# Shaping a Minibinder for an Aminoglycoside Adenylyltransferase

The target, aminoglycoside-2''-adenylyltransferase from Novosphingobium: MTLAAPLRSTLLAVADVMAPARHDWWIVASAALALHGVEVGDVRDVDVLIDPRDAAAVLDPLGLKPAVGRSDGRFRSDLFVTWTSAALPIELFAGFDVFDGATWRGVIPTSREPISVGDSIIWVPSRADLHAMLLRFGRDKDIARAALLNPSDPFPSRSGSA

The starting minibinder: SEKLARQILKAFKYGFELYRKAIKDSKEFKDLLARFIAQYLRRAKDSISEELAKEFESLLEEVKND

Modelled complex:
Amino acid sequence: MTLAAPLRSTLLAVADVMAPARHDWWIVASAALALHGVEVGDVRDVDVLIDPRDAAAVLDPLGLKPAVGRSDGRFRSDLFVTWTSAALPIELFAGFDVFDGATWRGVIPTSREPISVGDSIIWVPSRADLHAMLLRFGRDKDIARAALLNPSDPFPSRSGSA
Amino acid sequence: SEKLARQILKAFKYGFELYRKAIKDSKEFKDLLARFIAQYLRRAKDSISEELAKEFESLLEEVKND
């Protein structure tokens, strides 16, 4: 797997920033797709889902104050902050909810897979959990991106055999 | 467009596989998947072929009846 240099550099910075975290965290969205080997074009930022209990330990050394994440009627978060000193913007958020057309629902992966980047470990949801997360985001582009996660690995199709 | 819609259909099919294999017995996920298929089909029906619309309808019925 080959990562573009700005993305690789930013992921190494995430590993450093998240070192004091005591709870699970994940790279999500386009950077997570790239870490799974999906061709997503230019990754323009890195989205990191964190536990709100880690917020102070992560943000205080950076001199950052959290804000409530903005919503377009579809997304909200209890905590959202952007850190711009890495090669790409790092967007940290916690307490993440998505509107499913009827109610707001929390979106927390049930798995965490290690991806080695240099000497650091970066955490991503499994392909299955990332697929489910993208469907829950519900925008046409998120759903279309879910199709780029190869359905035959690690979950063989029900509809057929090779 | 037809190309985007086929990608979305593929994603919904994979979501159904996840429901059955990895997130089985999640009524909430099944209901969510059915709702999103129906909502997308409503938005897209006039911009995709009748054949493709029937594929979405077939998948929606399969999800609802599971």

The binder's first two helices rest on a largely helical site. It offers nonpolar surface at Ala132, Leu135, Ile143, Ala144, Ala146 and Ala147, alongside His131, Arg136 and Asp140, with loops supplying Asp100 and Pro151. The binder has 66 residues, so every number from 100 upward belongs to the target.

All structures and binding effects here are computed, and none is measured. Each round mutates the best design so far, called the parent.

## Round 1: Positions 10, 20 and 29

Lysine 10 to tyrosine, arginine 20 to tryptophan and phenylalanine 29 to methionine come together. Lys10 rests on Ala147, Arg20 has no steady partner, and Phe29 covers Ala132 and Leu135. Do these mutations make a better binder?

Prediction: No, a worse one, and the parent stays. No reliable pose emerges, so we cannot single out a cause.

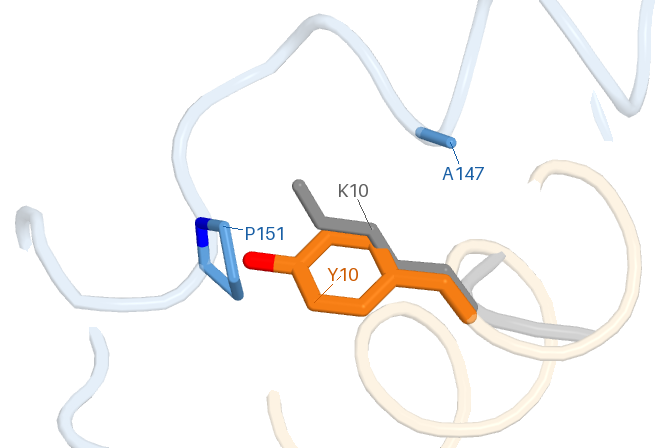
Lysine 10 to tyrosine, overlaid on the parent's pose near Ala147 and Pro151, with the old side chain gray, the new orange and the target blue. Here and below, any dashes link polar atoms that lie close in one sampled model; some don't hold up in repeat predictions, and the text doesn't count them.

## Round 2: Position 29

Now take phenylalanine 29 to tyrosine, adding a hydroxyl to the ring over Ala132 and Leu135. Does that help or harm binding?

Prediction: It helps, giving a new parent. Tyr29 only grazes Ala132, Leu135 and Arg136, while Gln39 gains a hydrogen bond to the Asp100 backbone. The benefit may come from helix 2 settling differently.

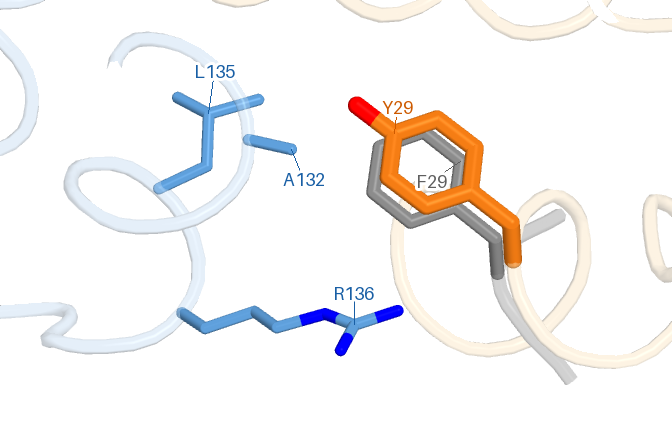
Phenylalanine 29 to tyrosine, with Ala132, Leu135 and Arg136.

## Round 3: Position 11

Consider alanine 11 to methionine. Ala11 nestles against Ile143, Ala146 and Ala147, its backbone hydrogen-bonded to His131. Would this variant be preferred over the parent?

Prediction: No, the parent binds far better. The variant finds no dependable pose, probably because so long a side chain cannot fit where the helices meet closely.

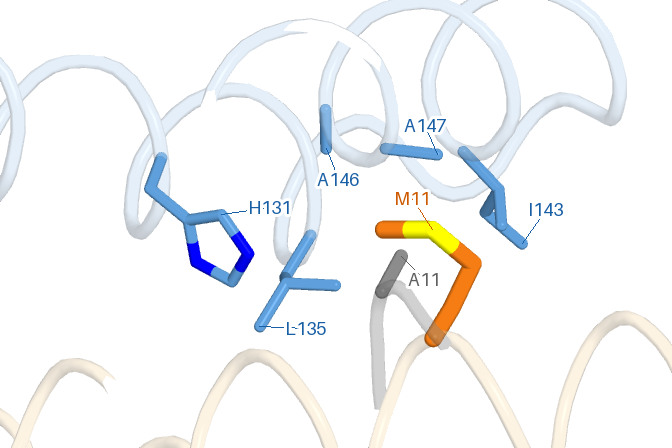
Alanine 11 to methionine, with His131, Leu135, Ile143, Ala146 and Ala147.

## Round 4: Positions 11, 14 and 17

Take alanine 11 to tyrosine, tyrosine 14 to leucine and glutamate 17 to asparagine. Beside Ala11's niche, Tyr14 spans His131, Ala147 and Leu149 through Pro151, while Glu17 hydrogen-bonds to Ser152. Is this a better binder?

Prediction: No, a far worse one, with no trustworthy pose. Crowding at position 11 would echo round 3, though the other mutations may contribute.

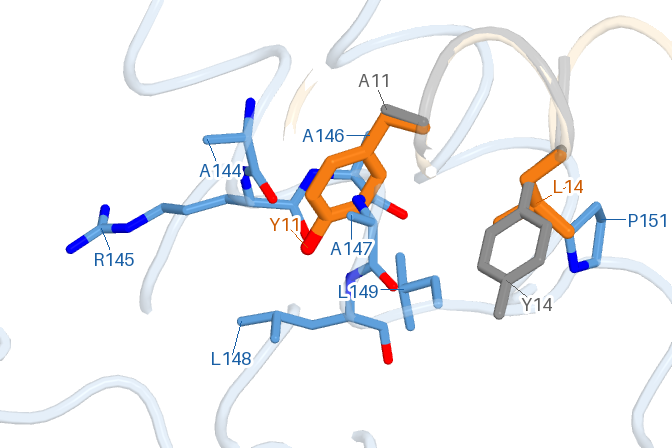
Alanine 11 to tyrosine and tyrosine 14 to leucine, overlaid on the parent's pose near Ala146, Ala147, Leu149 and Pro151.

## Round 5: Position 14

Tyrosine 14 to asparagine alters the residue bridging His131, Ala147 and the Pro151 loop. Tell me plainly: help or harm?

Prediction: Harm, so we keep the parent. Asn14 reaches only Pro151. The Glu17–Ser152 hydrogen bond, a Glu28–Arg105 salt bridge and Phe36's contact with Asp100 also disappear. A small amide apparently cannot replace the broad ring.

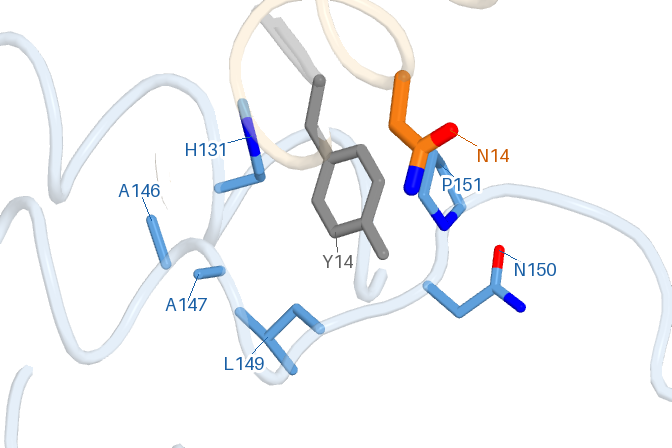
Tyrosine 14 to asparagine, with His131, Ala147, Leu149, Asn150 and Pro151.

## Round 6: Positions 7, 17 and 21

Next come glutamine 7 to glutamate, glutamate 17 to aspartate and lysine 21 to glutamate. Gln7 lies on Ala144, Glu17 bonds to Ser152, and Lys21 brushes that serine. Would you prefer this variant?

Prediction: No, the parent binds far better, and the variant's placement is uncertain. Charge beside Ala144 or a shortened reach toward Ser152 could be responsible.

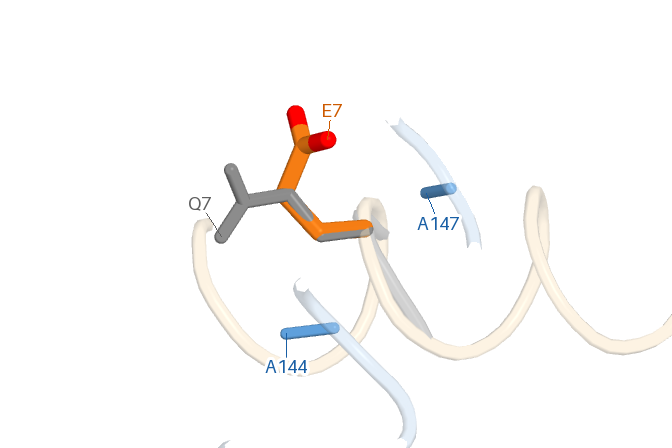
Glutamine 7 to glutamate, overlaid on the parent's pose near Ala144 and Ala147.

## Round 7: Positions 7 and 24

Pair glutamine 7 to isoleucine with lysine 24 to glutamate. Gln7 touches Ala144, while Lys24, in a loop, has no lasting target contact. Does the pair make a better binder?

Prediction: Yes, and it becomes the parent. Ile7 keeps the Ala144 contact, although Ile8 loses it, and Lys10 and Tyr14 leave Ala147. Glu24 approaches the similarly charged Asp129. A nonpolar match between Ile7 and Ala144 is a plausible explanation, but neither mutation is tested alone.

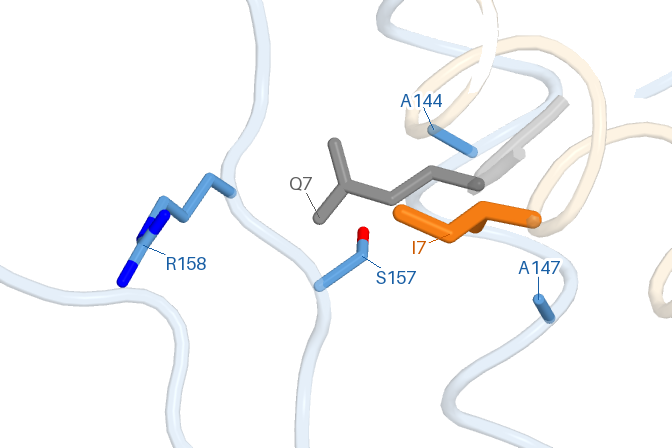
Glutamine 7 to isoleucine, with Ala144, Ala147, Ser157 and Arg158.

## Round 8: Positions 18, 36 and 39

Try leucine 18 to isoleucine, phenylalanine 36 to threonine and glutamine 39 to asparagine. Leu18 contacts Ala128 and His131, Phe36 contacts Leu135 and Arg136, and Gln39 bonds to the Asp100 backbone. Do they help or harm?

Prediction: They help, and all three carry forward. The binder shifts: Ile18 adds Pro151, Thr36 meets Leu135 and Ile143, and Asn39 just skims Asp100. The contacts lost in round 7 return and Glu24 leaves Asp129, though Tyr14 loses His131 and Glu28 loses Arg105. Together, the changes may let the helices seat better.

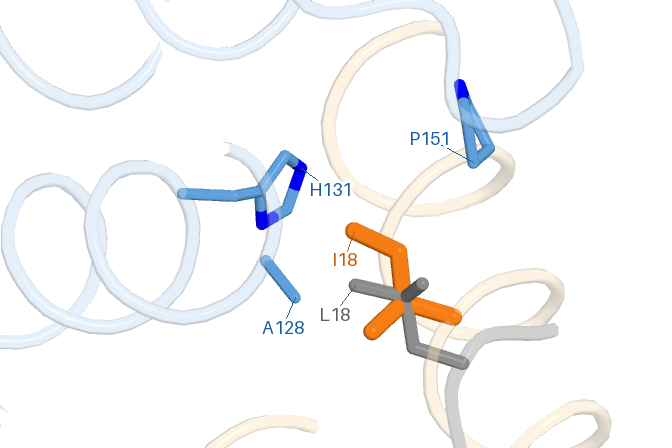
Leucine 18 to isoleucine, with Ala128, His131 and Pro151.

## Round 9: Position 11

Alanine 11 to valine puts a branched side chain against Ile143, Ala146 and Ala147. Would it be preferred over the parent?

Prediction: No, neither binds better, so Ala11 stays. Val11 keeps those three contacts but loses the backbone bond to His131. Lys10 and Tyr14 trade partners, and Arg43 gains a hydrogen bond to the Gly138 backbone. Modest extra bulk seems tolerable.

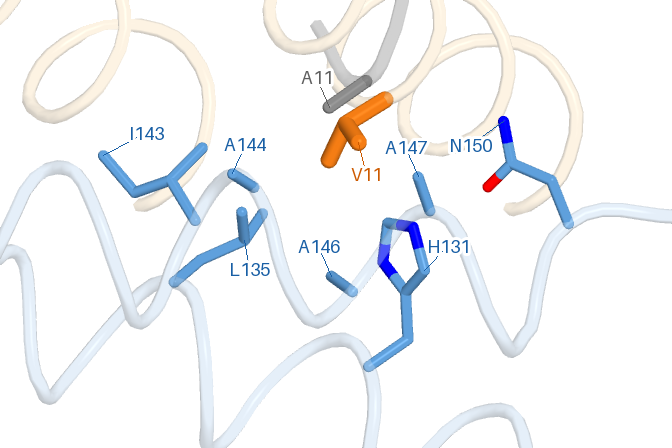
Alanine 11 to valine, with His131, Ile143, Ala146 and Ala147.

## Round 10: Position 29

In the current parent, Tyr29 touches Ala132 and hydrogen-bonds to His131. Does tyrosine 29 to phenylalanine make a better binder?

Prediction: No, it is about the same, and Tyr29 stays. Phe29 retains Ala132 without the hydrogen bond. The hydroxyl's advantage in round 2 apparently depends on its surroundings, which have since changed.

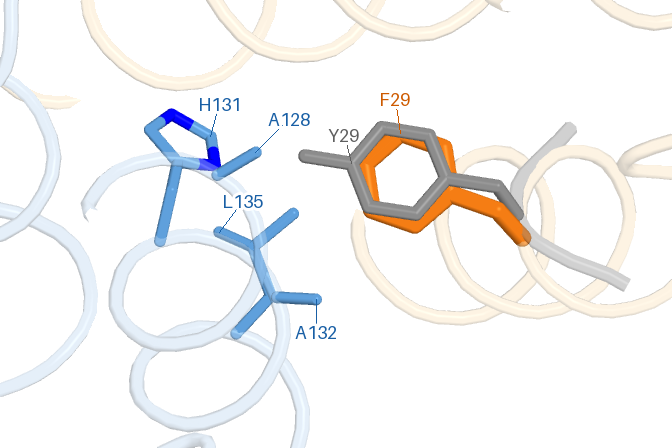
Tyrosine 29 to phenylalanine, with Ala128, His131, Ala132 and Leu135.

## Round 11: Positions 7 and 8

Combine isoleucine 7 to glutamine with isoleucine 8 to valine. Both isoleucines touch Ala144, and Ile8 also reaches Asp140 and Ile143. Help or harm?

Prediction: Considerable harm, and the parent stands. The pose shifts, with Gln7's backbone bonding to Asn150 and Val8 keeping only Ile143. Ala11 loses His131 and Ile143, while Glu28 regains Arg105. Less nonpolar bulk probably unseats helix 1.

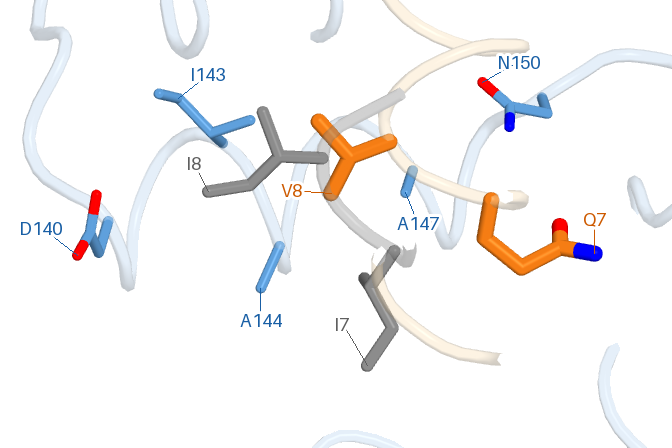
Isoleucine 7 to glutamine and isoleucine 8 to valine, with Asp140, Ile143, Ala144, Ala147 and Asn150.

## Round 12: Position 32

Leucine 32 to aspartate changes a residue lying against Ala132, Leu135 and Arg136. Would this variant engage the target better?

Prediction: No, the parent binds far better, and no convincing pose is found. Even with Arg136 nearby, burying a carboxylate against nonpolar surface is likely too costly.

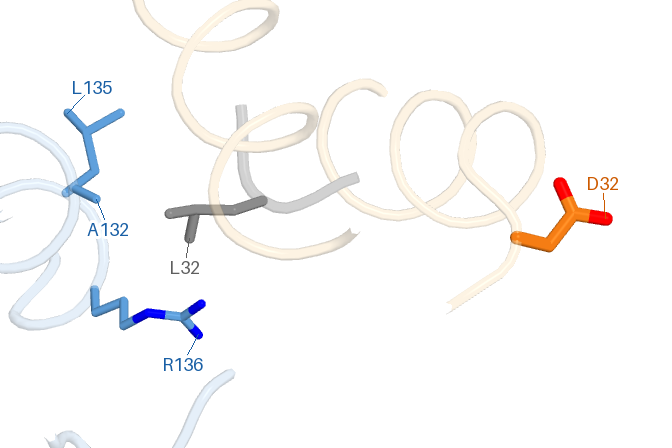
Leucine 32 to aspartate, overlaid on the parent's pose near Ala132, Leu135 and Arg136.

## Round 13: Positions 28 and 29

Take glutamate 28 to arginine with tyrosine 29 to glutamine. Glu28 forms a salt bridge with Arg136, and Tyr29 meets His131 and Ala132. Is the result a better binder?

Prediction: No, a far worse one, lacking a reliable pose. Arg28 could repel Arg136, and Gln29 gives up the ring, but we cannot separate these effects.

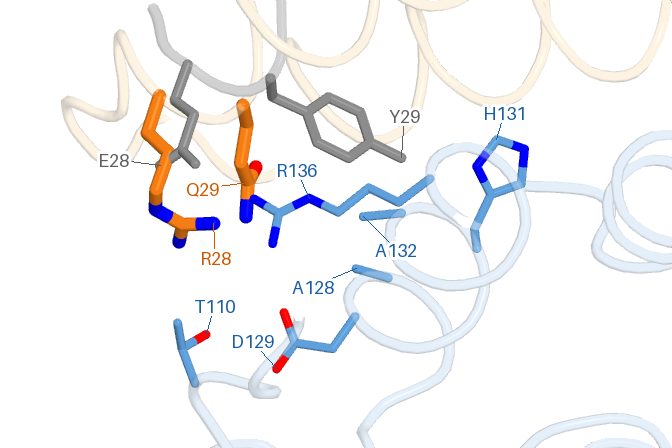
Glutamate 28 to arginine and tyrosine 29 to glutamine, with Asp129, His131, Ala132 and Arg136.

## Round 14: Positions 28, 36 and 43

Here glutamate 28 to arginine joins threonine 36 to asparagine and arginine 43 to leucine. Glu28 pairs with Arg136, Thr36 touches Leu135 and Ile143, and Arg43 pairs with Asp140. Do these mutations help or harm?

Prediction: They harm greatly, leaving the binder's position unresolved. Removing two salt bridges is a likely cause, perhaps compounded by the more polar Asn36.

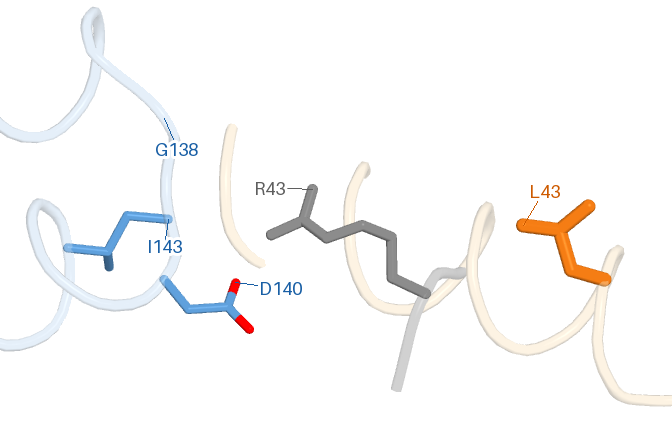
Arginine 43 to leucine, overlaid on the parent's pose near Gly138, Asp140 and Ile143.

## Round 15: Position 56

Phenylalanine 56 to histidine alters helix 3, where Phe56 makes no steady target contact. Would this variant be preferred?

Prediction: Yes, it binds better and becomes the parent. His56 also stays clear of the target. Elsewhere, Lys21 gains a hydrogen bond to Ser152 and Glu24 again nears Asp129. The effect is presumably indirect, as His56's contacts do not explain it.

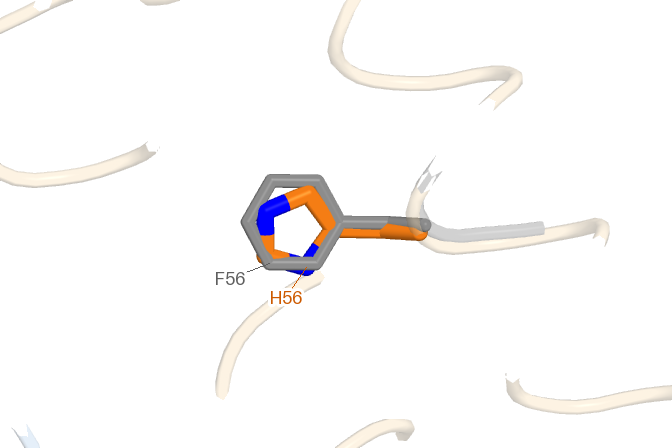
Phenylalanine 56 to histidine, with no target residue close enough to draw.

## Round 16: Positions 14 and 35

Consider tyrosine 14 to valine with arginine 35 to glutamine. Tyr14 covers Ala147 and Leu149 through Pro151. Arg35 forms a salt bridge with Asp100, though it also sits near Arg105. Do we get a better binder?

Prediction: No, a far worse one, without a credible pose. Losing the ring may hurt as in round 5, and losing the salt bridge may add to that.

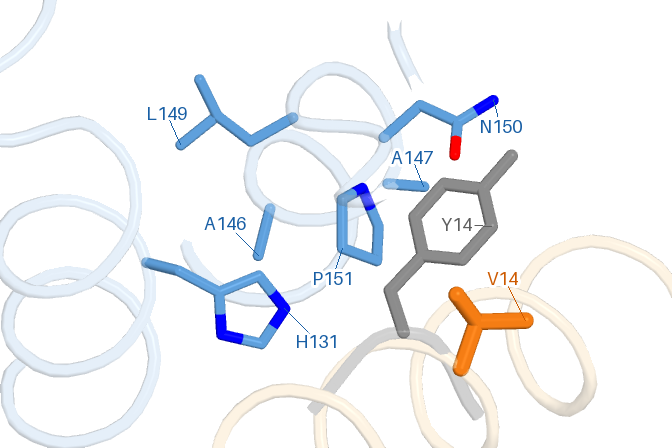
Tyrosine 14 to valine, overlaid on the parent's pose near Ala147, Leu149, Asn150 and Pro151.

## What this target wants

The best design, from round 15, is: SEKLARIILKAFKYGFEIYRKAIEDSKEYKDLLARTIANYLRRAKDSISEELAKEHESLLEEVKND

It carries Ile7, Ile18, Glu24, Tyr29, Thr36, Asn39 and His56. Its interface is confidently modelled, and it is predicted to bind far better than the start.

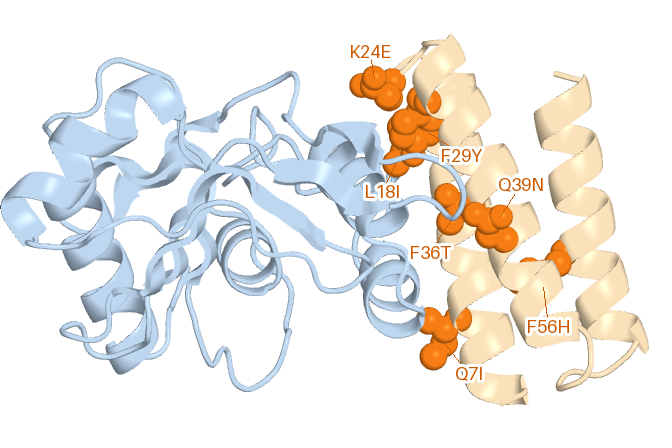
The final complex, target pale blue and binder pale orange, with side chains that differ from the start as orange spheres.

On helix 1, the predictions favor nonpolar bulk at positions 7 and 8 against Ile143 and Ala144, a small residue at 11, and tyrosine at 14 along the Pro151 loop. On helix 2, they favor a ring at 29 and leucine at 32 over Ala132 and Leu135. Ile18, Thr36 and Asn39 are supported only as a group, and His56 for reasons that remain unclear.

Around this core, the favored design pairs Glu28 with Arg136, Arg35 with Asp100 and Arg43 with Asp140, while Glu17 and Lys21 hydrogen-bond to Ser152. None of these binder residues is mutated alone, so their individual value is uncertain. The predictions argue against a large side chain at 11, a small one at 14, a negative charge at 32, and combinations that remove those salt bridges.